User: A binder at this site has to cover exposed aromatic and methionine side chains while also satisfying the lysines and loop backbone around them. How can a nanobody do both? The target is a DUF1801 domain-containing protein from the Bacteroidota/Chlorobiota group.

Target: MNYSKAVSDYINFAPSDQFEILETLRKLIHTNVKNVSEAIKWNMPVFSNPKNFCYLQSTKNHVTLGFYNPERINDSANLLEGTGKVMKHVKIKSKDEINTELFSKWLKIVSS

Starting nanobody: EVQLVESGGGLVQAGGSLRLSCVASGITSPLEFMAWYRQPPGNERDWVATIYDAGTVYADSVKGRFTVSRDNAKNTLYLQMNSLEPEDTATYYCWDDFREIWGQGTLVTVSS

This is the structural model for those sequences.
Amino acid sequence: MNYSKAVSDYINFAPSDQFEILETLRKLIHTNVKNVSEAIKWNMPVFSNPKNFCYLQSTKNHVTLGFYNPERINDSANLLEGTGKVMKHVKIKSKDEINTELFSKWLKIVSS
Amino acid sequence: EVQLVESGGGLVQAGGSLRLSCVASGITSPLEFMAWYRQPPGNERDWVATIYDAGTVYADSVKGRFTVSRDNAKNTLYLQMNSLEPEDTATYYCWDDFREIWGQGTLVTVSS
């Protein structure tokens, strides 16, 4: 796993209730996408292979998992938020909200 | 508090040009994920163009006539509109995807 110190520091300094959420999502990204690079961009973790395909953001009340190229995702349950054309996201307030199977499918689609 | 303010709208003859500006205030990081939308009279808000880290994308109806650009030193997003048609008449809004903020809009009227 190509874990960068900068992203590790970001996660360690996040609110304590978000640490497990961020670490779970980071592992999910690396598990489902080969040769992932990660860096801090715009004050948040951004993941690429080789193009940027997703990001994580710690906010006061939730963790955001953002996706590039959301038009490629078949979101039948209408879970993606945002009015952006090139990026959409989900907001995650607890580990229980992490849909591992669904997010794995989406990560593979947006990184291919 | 972040605010977006559009300007540059007005009355123009068909075939003419206008340049719209969207100035961001209260930001601490660059404008990386920005878009233009427009709302024709009596209609829904339509996507026009997006600028993001990987480049620019345009709606088919404006491709080749409109150009989005950005000046990060001035925290300003631009929309250059050439070869204007009456169907381009709308209130134009800028949108910040990360911050999920709309501007107040600027009216463009294209007369035949």

Expert: Each change has to balance burying nonpolar surface against finding partners for polar groups. All structures and binding effects here are computed, not measured. Numbering is sequential along each chain, with no antibody scheme, and each variant is compared with the incumbent, the best design so far.

User: Binder Asp53, in CDR2, lies against target Trp42 and Tyr68 and hydrogen-bonds to Asn52 and Tyr68. Is weaker binding predicted for Asp53 to Ile?

Expert: Yes, weaker binding is predicted, and the model finds no reliable pose. Isoleucine cannot make those side-chain hydrogen bonds, which probably help position the loop.

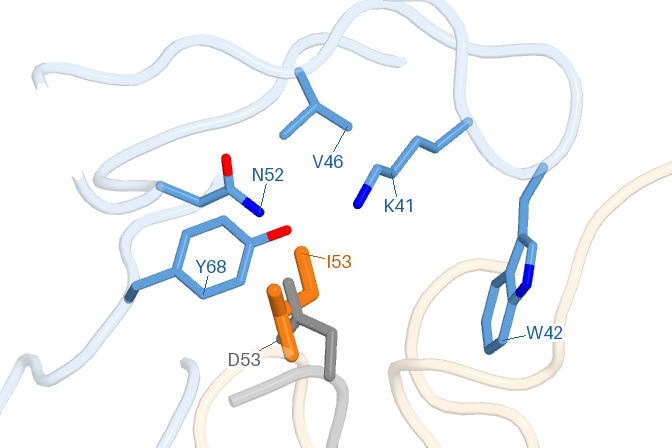
Asp53 to Ile near target Trp42, Asn52 and Tyr68, with the old side chain gray, the new one orange and target residues blue. Only one of the repeated predictions is pictured each time, with dashes for its possible hydrogen bonds; some don't hold up in repeat predictions, and the text doesn't count them.

User: Next come Ser29 to Gly and Pro30 to Asp, at CDR1 positions without lasting contacts, and Asp97 to Glu in CDR3, where aspartate hydrogen-bonds to target Gly84's backbone. Is this variant expected to hold on more tightly?

Expert: Seemingly yes, by prediction, and it becomes the incumbent. Glu97 rests against target Met87, while positions 29 and 30 still make no lasting contact. The longer reach may help, but no change is isolated.

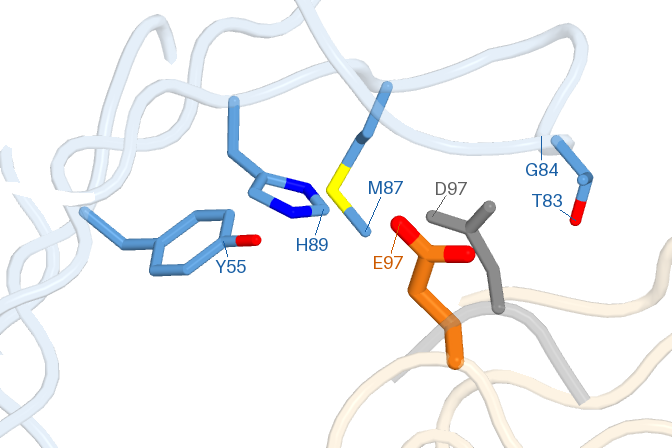
Asp97 to Glu near target Gly84 and Met87.

User: Binder Glu32 touches target Trp42, Tyr52 touches Val86, and Glu97 touches Met87. Briefly, how do Glu32 to Asp, Tyr52 to Asp and Glu97 to Asp together affect binding?

Expert: They severely erode predicted binding, leaving no dependable pose. Shortening all three may withdraw too much contact at once.

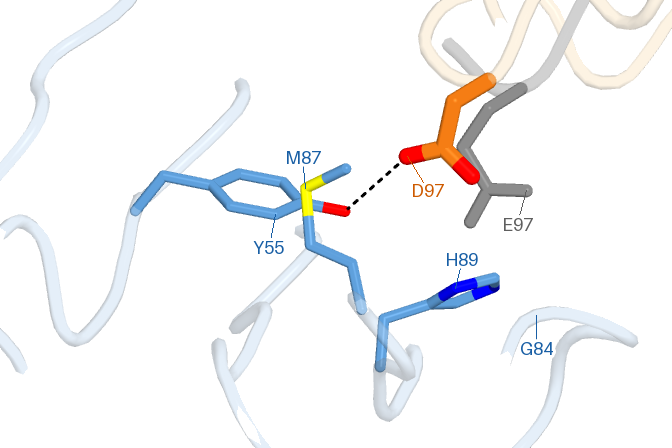
Glu97 to Asp near target Gly84 and Met87.

User: Consider Glu32 to Asp, Asp53 to Tyr, Glu97 to Gln and Phe98 to Val. The first three have the contacts described, and Phe98 meets target Met44, Tyr55 and Met87. Is computed affinity lost?

Expert: Yes, much predicted affinity is lost, and the docking becomes uncertain. Valine probably underfills Phe98's place and tyrosine may crowd position 53, though neither can be blamed individually.

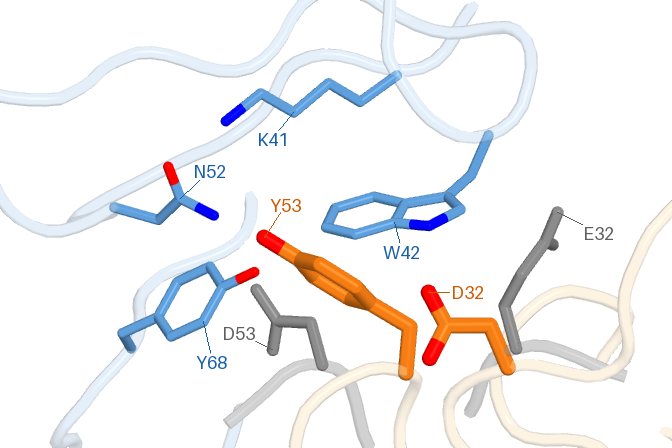
Asp53 to Tyr and Glu32 to Asp near target Trp42, Asn52 and Tyr68, with the variant laid onto the earlier pose.

User: Binder Ala54, in CDR2, has no lasting contact. Is Ala54 to Gln expected to make a weaker binder?

Expert: No, a stronger one is predicted, and Gln54 is carried forward. It reaches target Lys51 and Tyr68 and hydrogen-bonds to Asn52's backbone. A longer, neutral polar side chain apparently bridges a gap that alanine cannot.

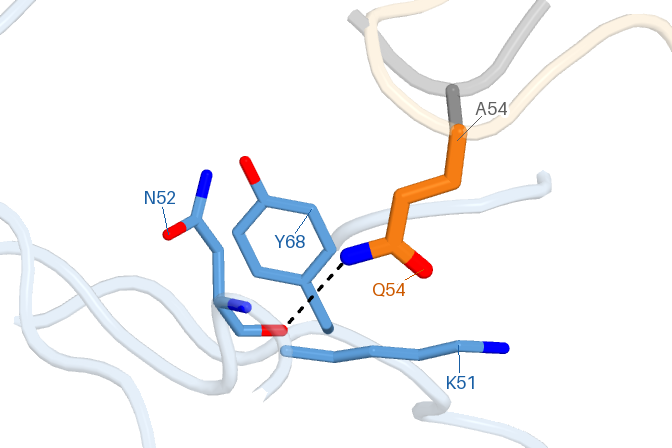
Ala54 to Gln near target Lys51, Asn52 and Tyr68.

User: Binder Glu32, Phe33, Tyr52 and Asp53 together cover target Trp42, Tyr68, Val86 and Met87. Should Glu32 to Leu, Phe33 to Leu, Tyr52 to His and Asp53 to Ser go into affinity maturation?

Expert: No, they seem to undermine predicted binding badly, and no convincing pose emerges. Losing aromatic surface together with Asp53's carboxylate is a plausible cause.

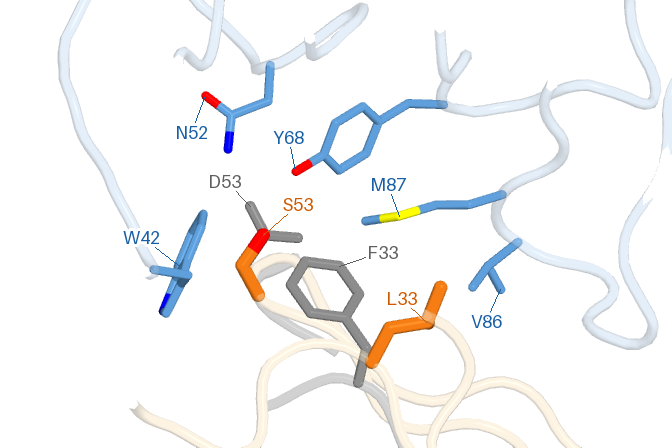
Asp53 to Ser and Phe33 to Leu near target Trp42, Asn52, Tyr68 and Met87.

User: Binder Glu32 touches target Trp42, Thr50 touches Val86, Tyr52 touches Tyr68 and Val86, and Gln54 lies beside Lys51. Is weaker binding expected from Glu32 to Tyr, Thr50 to Ser, Tyr52 to Phe and Gln54 to Glu?

Expert: Yes, far weaker binding is expected. Tyr32 keeps Trp42, but Phe52 retains only Val86, and Ser50 and Glu54 disengage. Glutamate cannot donate a hydrogen bond to a backbone carbonyl, which may explain part of the loss.

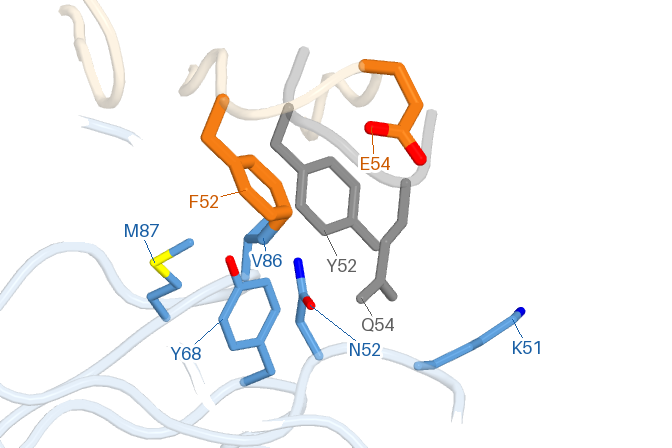
Tyr52 to Phe and Gln54 to Glu near target Lys51, Asn52, Tyr68 and Val86.

User: What about Gln54 to Lys, Trp95 to Tyr, Phe98 to Tyr and Glu100 to Asp? Gln54 lies beside target Lys51, Trp95 grazes Thr83 and Gly84, Phe98 sits among Trp42, Met44, Tyr55 and Met87, and Glu100 pairs with His89 and Lys91. Is the predicted hold tighter?

Expert: Seemingly not; the modelled grip loosens greatly. Tyr98 adds a hydrogen bond to target Tyr68, and Tyr95 only skims the loop. Lys54 brings positive charge near Lys51, while Asp100 loses the His89 hydrogen bond and Lys91 salt bridge. Repulsion and shorter reach probably outweigh the gain.

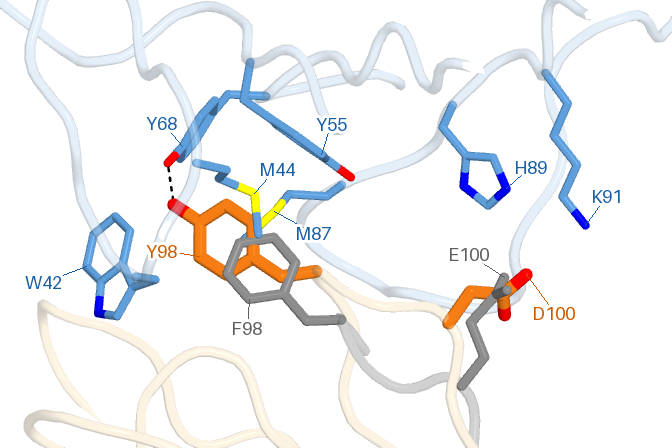
Phe98 to Tyr and Glu100 to Asp near target Tyr68, His89 and Lys91.

User: Binder Tyr52 leans on target Tyr68 and Val86. How does Tyr52 to Thr alone change binding?

Expert: It sharply erodes predicted binding. Threonine just brushes Val86. Binder Phe33 and Glu97 gain contacts, but Asp53 lets go of target Tyr68 and Gln54 loses its backbone hydrogen bond, suggesting that the ring supports CDR2 in this arrangement.

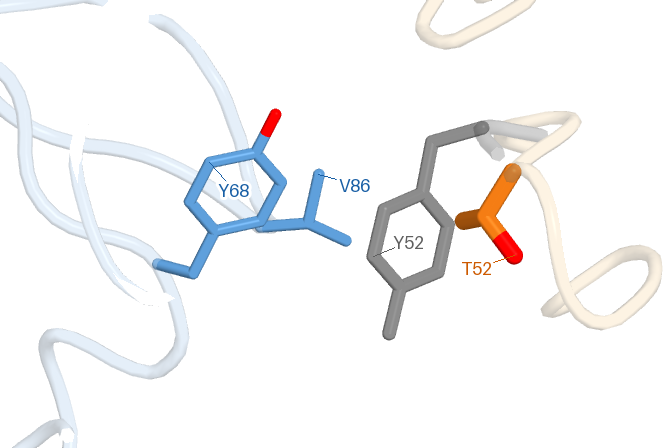
Tyr52 to Thr near target Tyr68 and Val86.

User: Does Tyr52 to Pro, replacing that same ring, lose computed affinity?

Expert: Yes, predicted affinity falls steeply, with no trustworthy pose. Proline removes the ring's contacts and may also distort the CDR2 backbone.

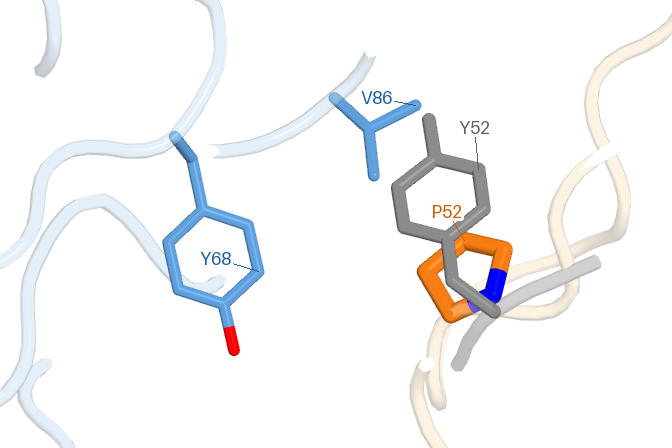
Tyr52 to Pro near target Tyr68 and Val86.

User: Now take Leu31 to Gln, Ala35 to Pro, Tyr52 to Asp and Trp95 to His. Leu31 and Ala35 lack lasting contacts, Tyr52 meets target Tyr68 and Val86, and Trp95 grazes Thr83 and Gly84. Is this expected to be a weaker binder?

Expert: No, a much stronger one is predicted, and it becomes the incumbent. Gln31 brushes target Trp42 and Asn43, Pro35 meets Val86, Asp52 meets Trp42, and His95 hydrogen-bonds to Thr83. Binder Phe33 trades Tyr68 for Val86, and framework Tyr37 shifts its backbone hydrogen bond from Thr83 to Lys85. The binder seems to reseat itself, covering Val86 without Tyr52. Asp52 also appears in an earlier losing variant, so the credit belongs to the combination.

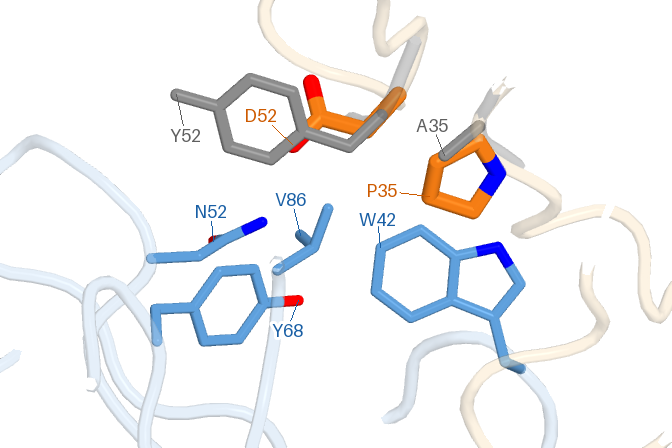
Tyr52 to Asp and Ala35 to Pro near target Trp42, Tyr68 and Val86, with the old binder laid onto the new pose.

User: Binder Phe33 now sits against target Trp42, Val86 and Met87. Should Phe33 to His go into affinity maturation?

Expert: No, it seems to undermine predicted binding heavily. Histidine keeps the same neighbors, and binder Gln31 even gains a backbone hydrogen bond to Trp42. A smaller, polar ring is probably costly to bury in this greasy spot.

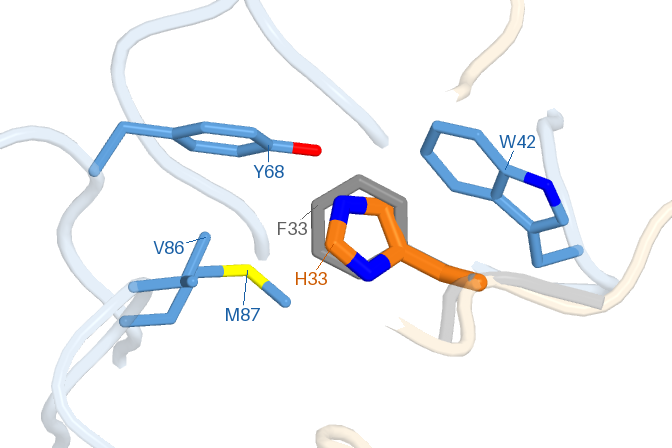
Phe33 to His near target Trp42, Val86 and Met87.

User: Binder Gln54 hydrogen-bonds to target Pro50 and Asn52, His95 to Thr83, and Glu97 to the backbone of Val86 and Met87. Is weaker binding predicted for Gln54 to Ala, His95 to Trp and Glu97 to Asp?

Expert: Yes, much weaker binding is predicted, and the pose is unresolved. All three restore starting residues, which presumably cannot supply the hydrogen bonds that the reseated binder uses.

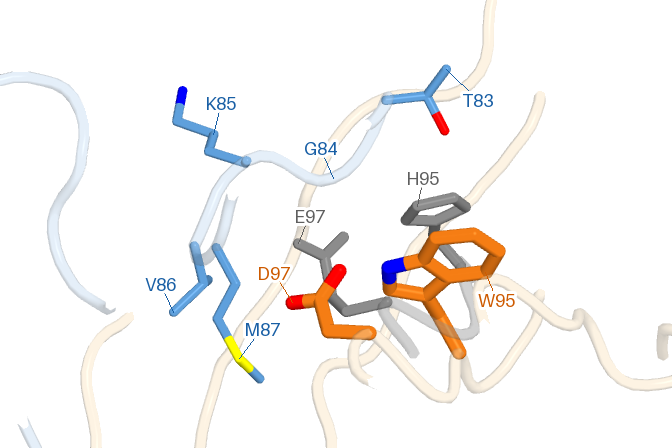
Glu97 to Asp and His95 to Trp near target Thr83, Val86 and Met87.

User: Binder Glu32 now only grazes target Trp42. Does Glu32 to Met tighten the predicted hold?

Expert: Seemingly yes, in the model, and Met32 is kept. It also just grazes Trp42, and binder Gln54 loses a hydrogen bond to Asn52, so the contacts do not explain the gain.

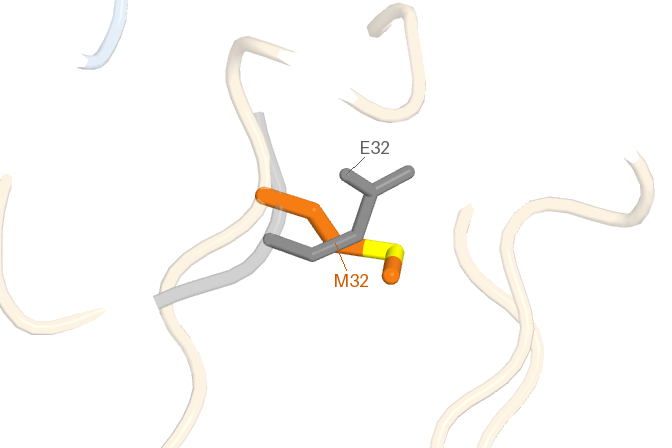
Glu32 to Met, with no target residue close enough to be drawn.

User: Binder Gln31 brushes target Trp42 and Asn43, Asp53 forms a salt bridge with Lys41 and a hydrogen bond with Asn52, and Gln54 bonds to the backbone of Pro50 and Asn52. What do Gln31 to Glu, Asp53 to Pro and Gln54 to Arg do?

Expert: They strongly erode predicted binding. Glu31 gains a hydrogen bond to Asn43, but Pro53 touches only Trp42. Arg54 keeps the Pro50 bond while approaching Lys41, so attraction to that lysine likely gives way to repulsion.

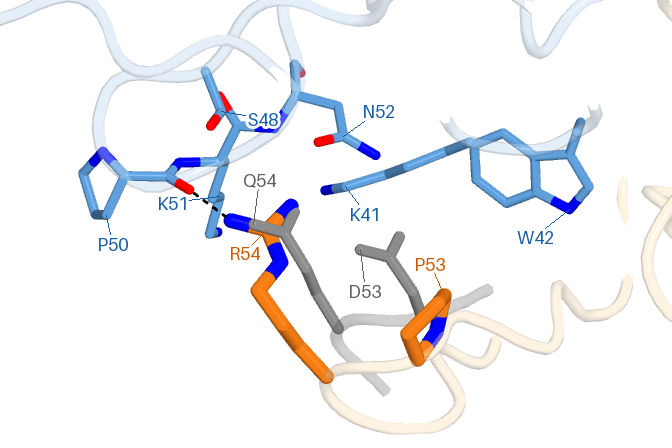
Gln54 to Arg and Asp53 to Pro near target Lys41, Trp42, Pro50 and Asn52.

User: Binder Phe98 nestles among target Trp42, Met44, Tyr55 and Met87. Does Phe98 to Trp lose modelled affinity?

Expert: Yes, predicted affinity drops. Tryptophan has the same partners, and binder Gln54 regains a hydrogen bond to Asn52. The contacts give no clear reason, though the larger ring may fit less comfortably.

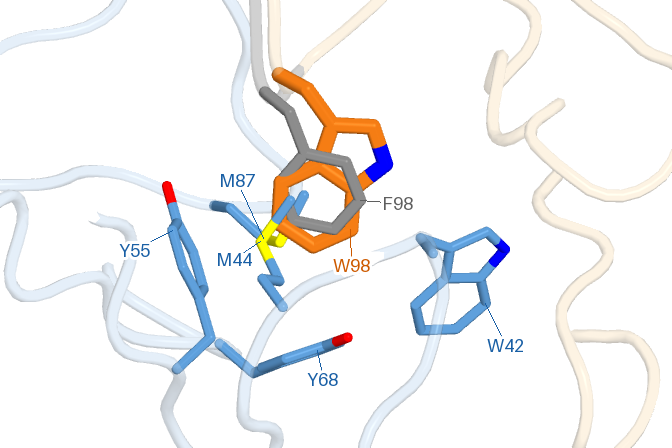
Phe98 to Trp near target Trp42, Met44, Tyr55 and Met87.

User: Which design is best overall, and what does this target want?

Expert: The Met32 variant, predicted to bind far better than the start, with a confidently modelled interface. It also carries Gly29, Asp30, Gln31, Pro35, Asp52, Gln54, His95 and Glu97.

Final nanobody: EVQLVESGGGLVQAGGSLRLSCVASGITGDQMFMPWYRQPPGNERDWVATIDDQGTVYADSVKGRFTVSRDNAKNTLYLQMNSLEPEDTATYYCHDEFREIWGQGTLVTVSS

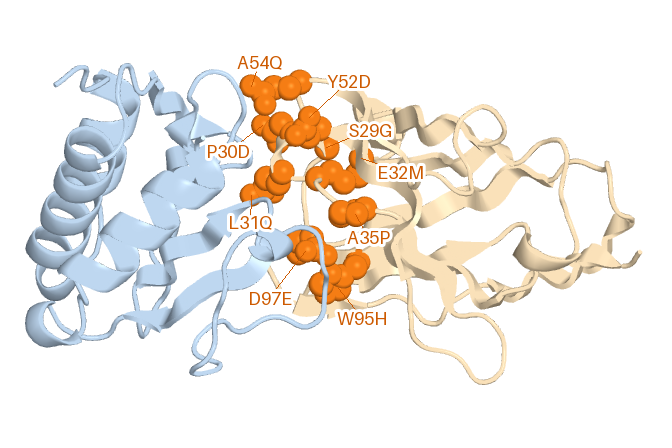
The whole final complex, target pale blue and binder pale orange, with side chains that differ from the start as orange spheres.

The predictions favor a nonpolar center with polar anchors around it. Phenylalanines at binder positions 33 and 98 cover the patch formed by target Trp42, Met44, Tyr55, Val86 and Met87, while Pro35 and Trp47 enclose Val86.

On one side, they favor an acid at binder position 53 for target Lys41 and Asn52, and a neutral amide at 54 for the backbone of Pro50 and Asn52. On the other, binder Glu97 reaches the backbone of Val86 and Met87, and Glu100 bonds to Thr83. The framework contributes too: Tyr37, Arg45, Asp46 and Trp102 engage the target loop from Thr83 to Val86.

They disfavor histidine at binder position 33, tryptophan at 98 and loss of the acid at 53. Positive charge at 54 also looks unsuitable, although it appears only alongside other changes. Position 52 depends on context: replacing tyrosine alone with threonine or proline is predicted to be costly, while aspartate is favored only as part of the reseated interface.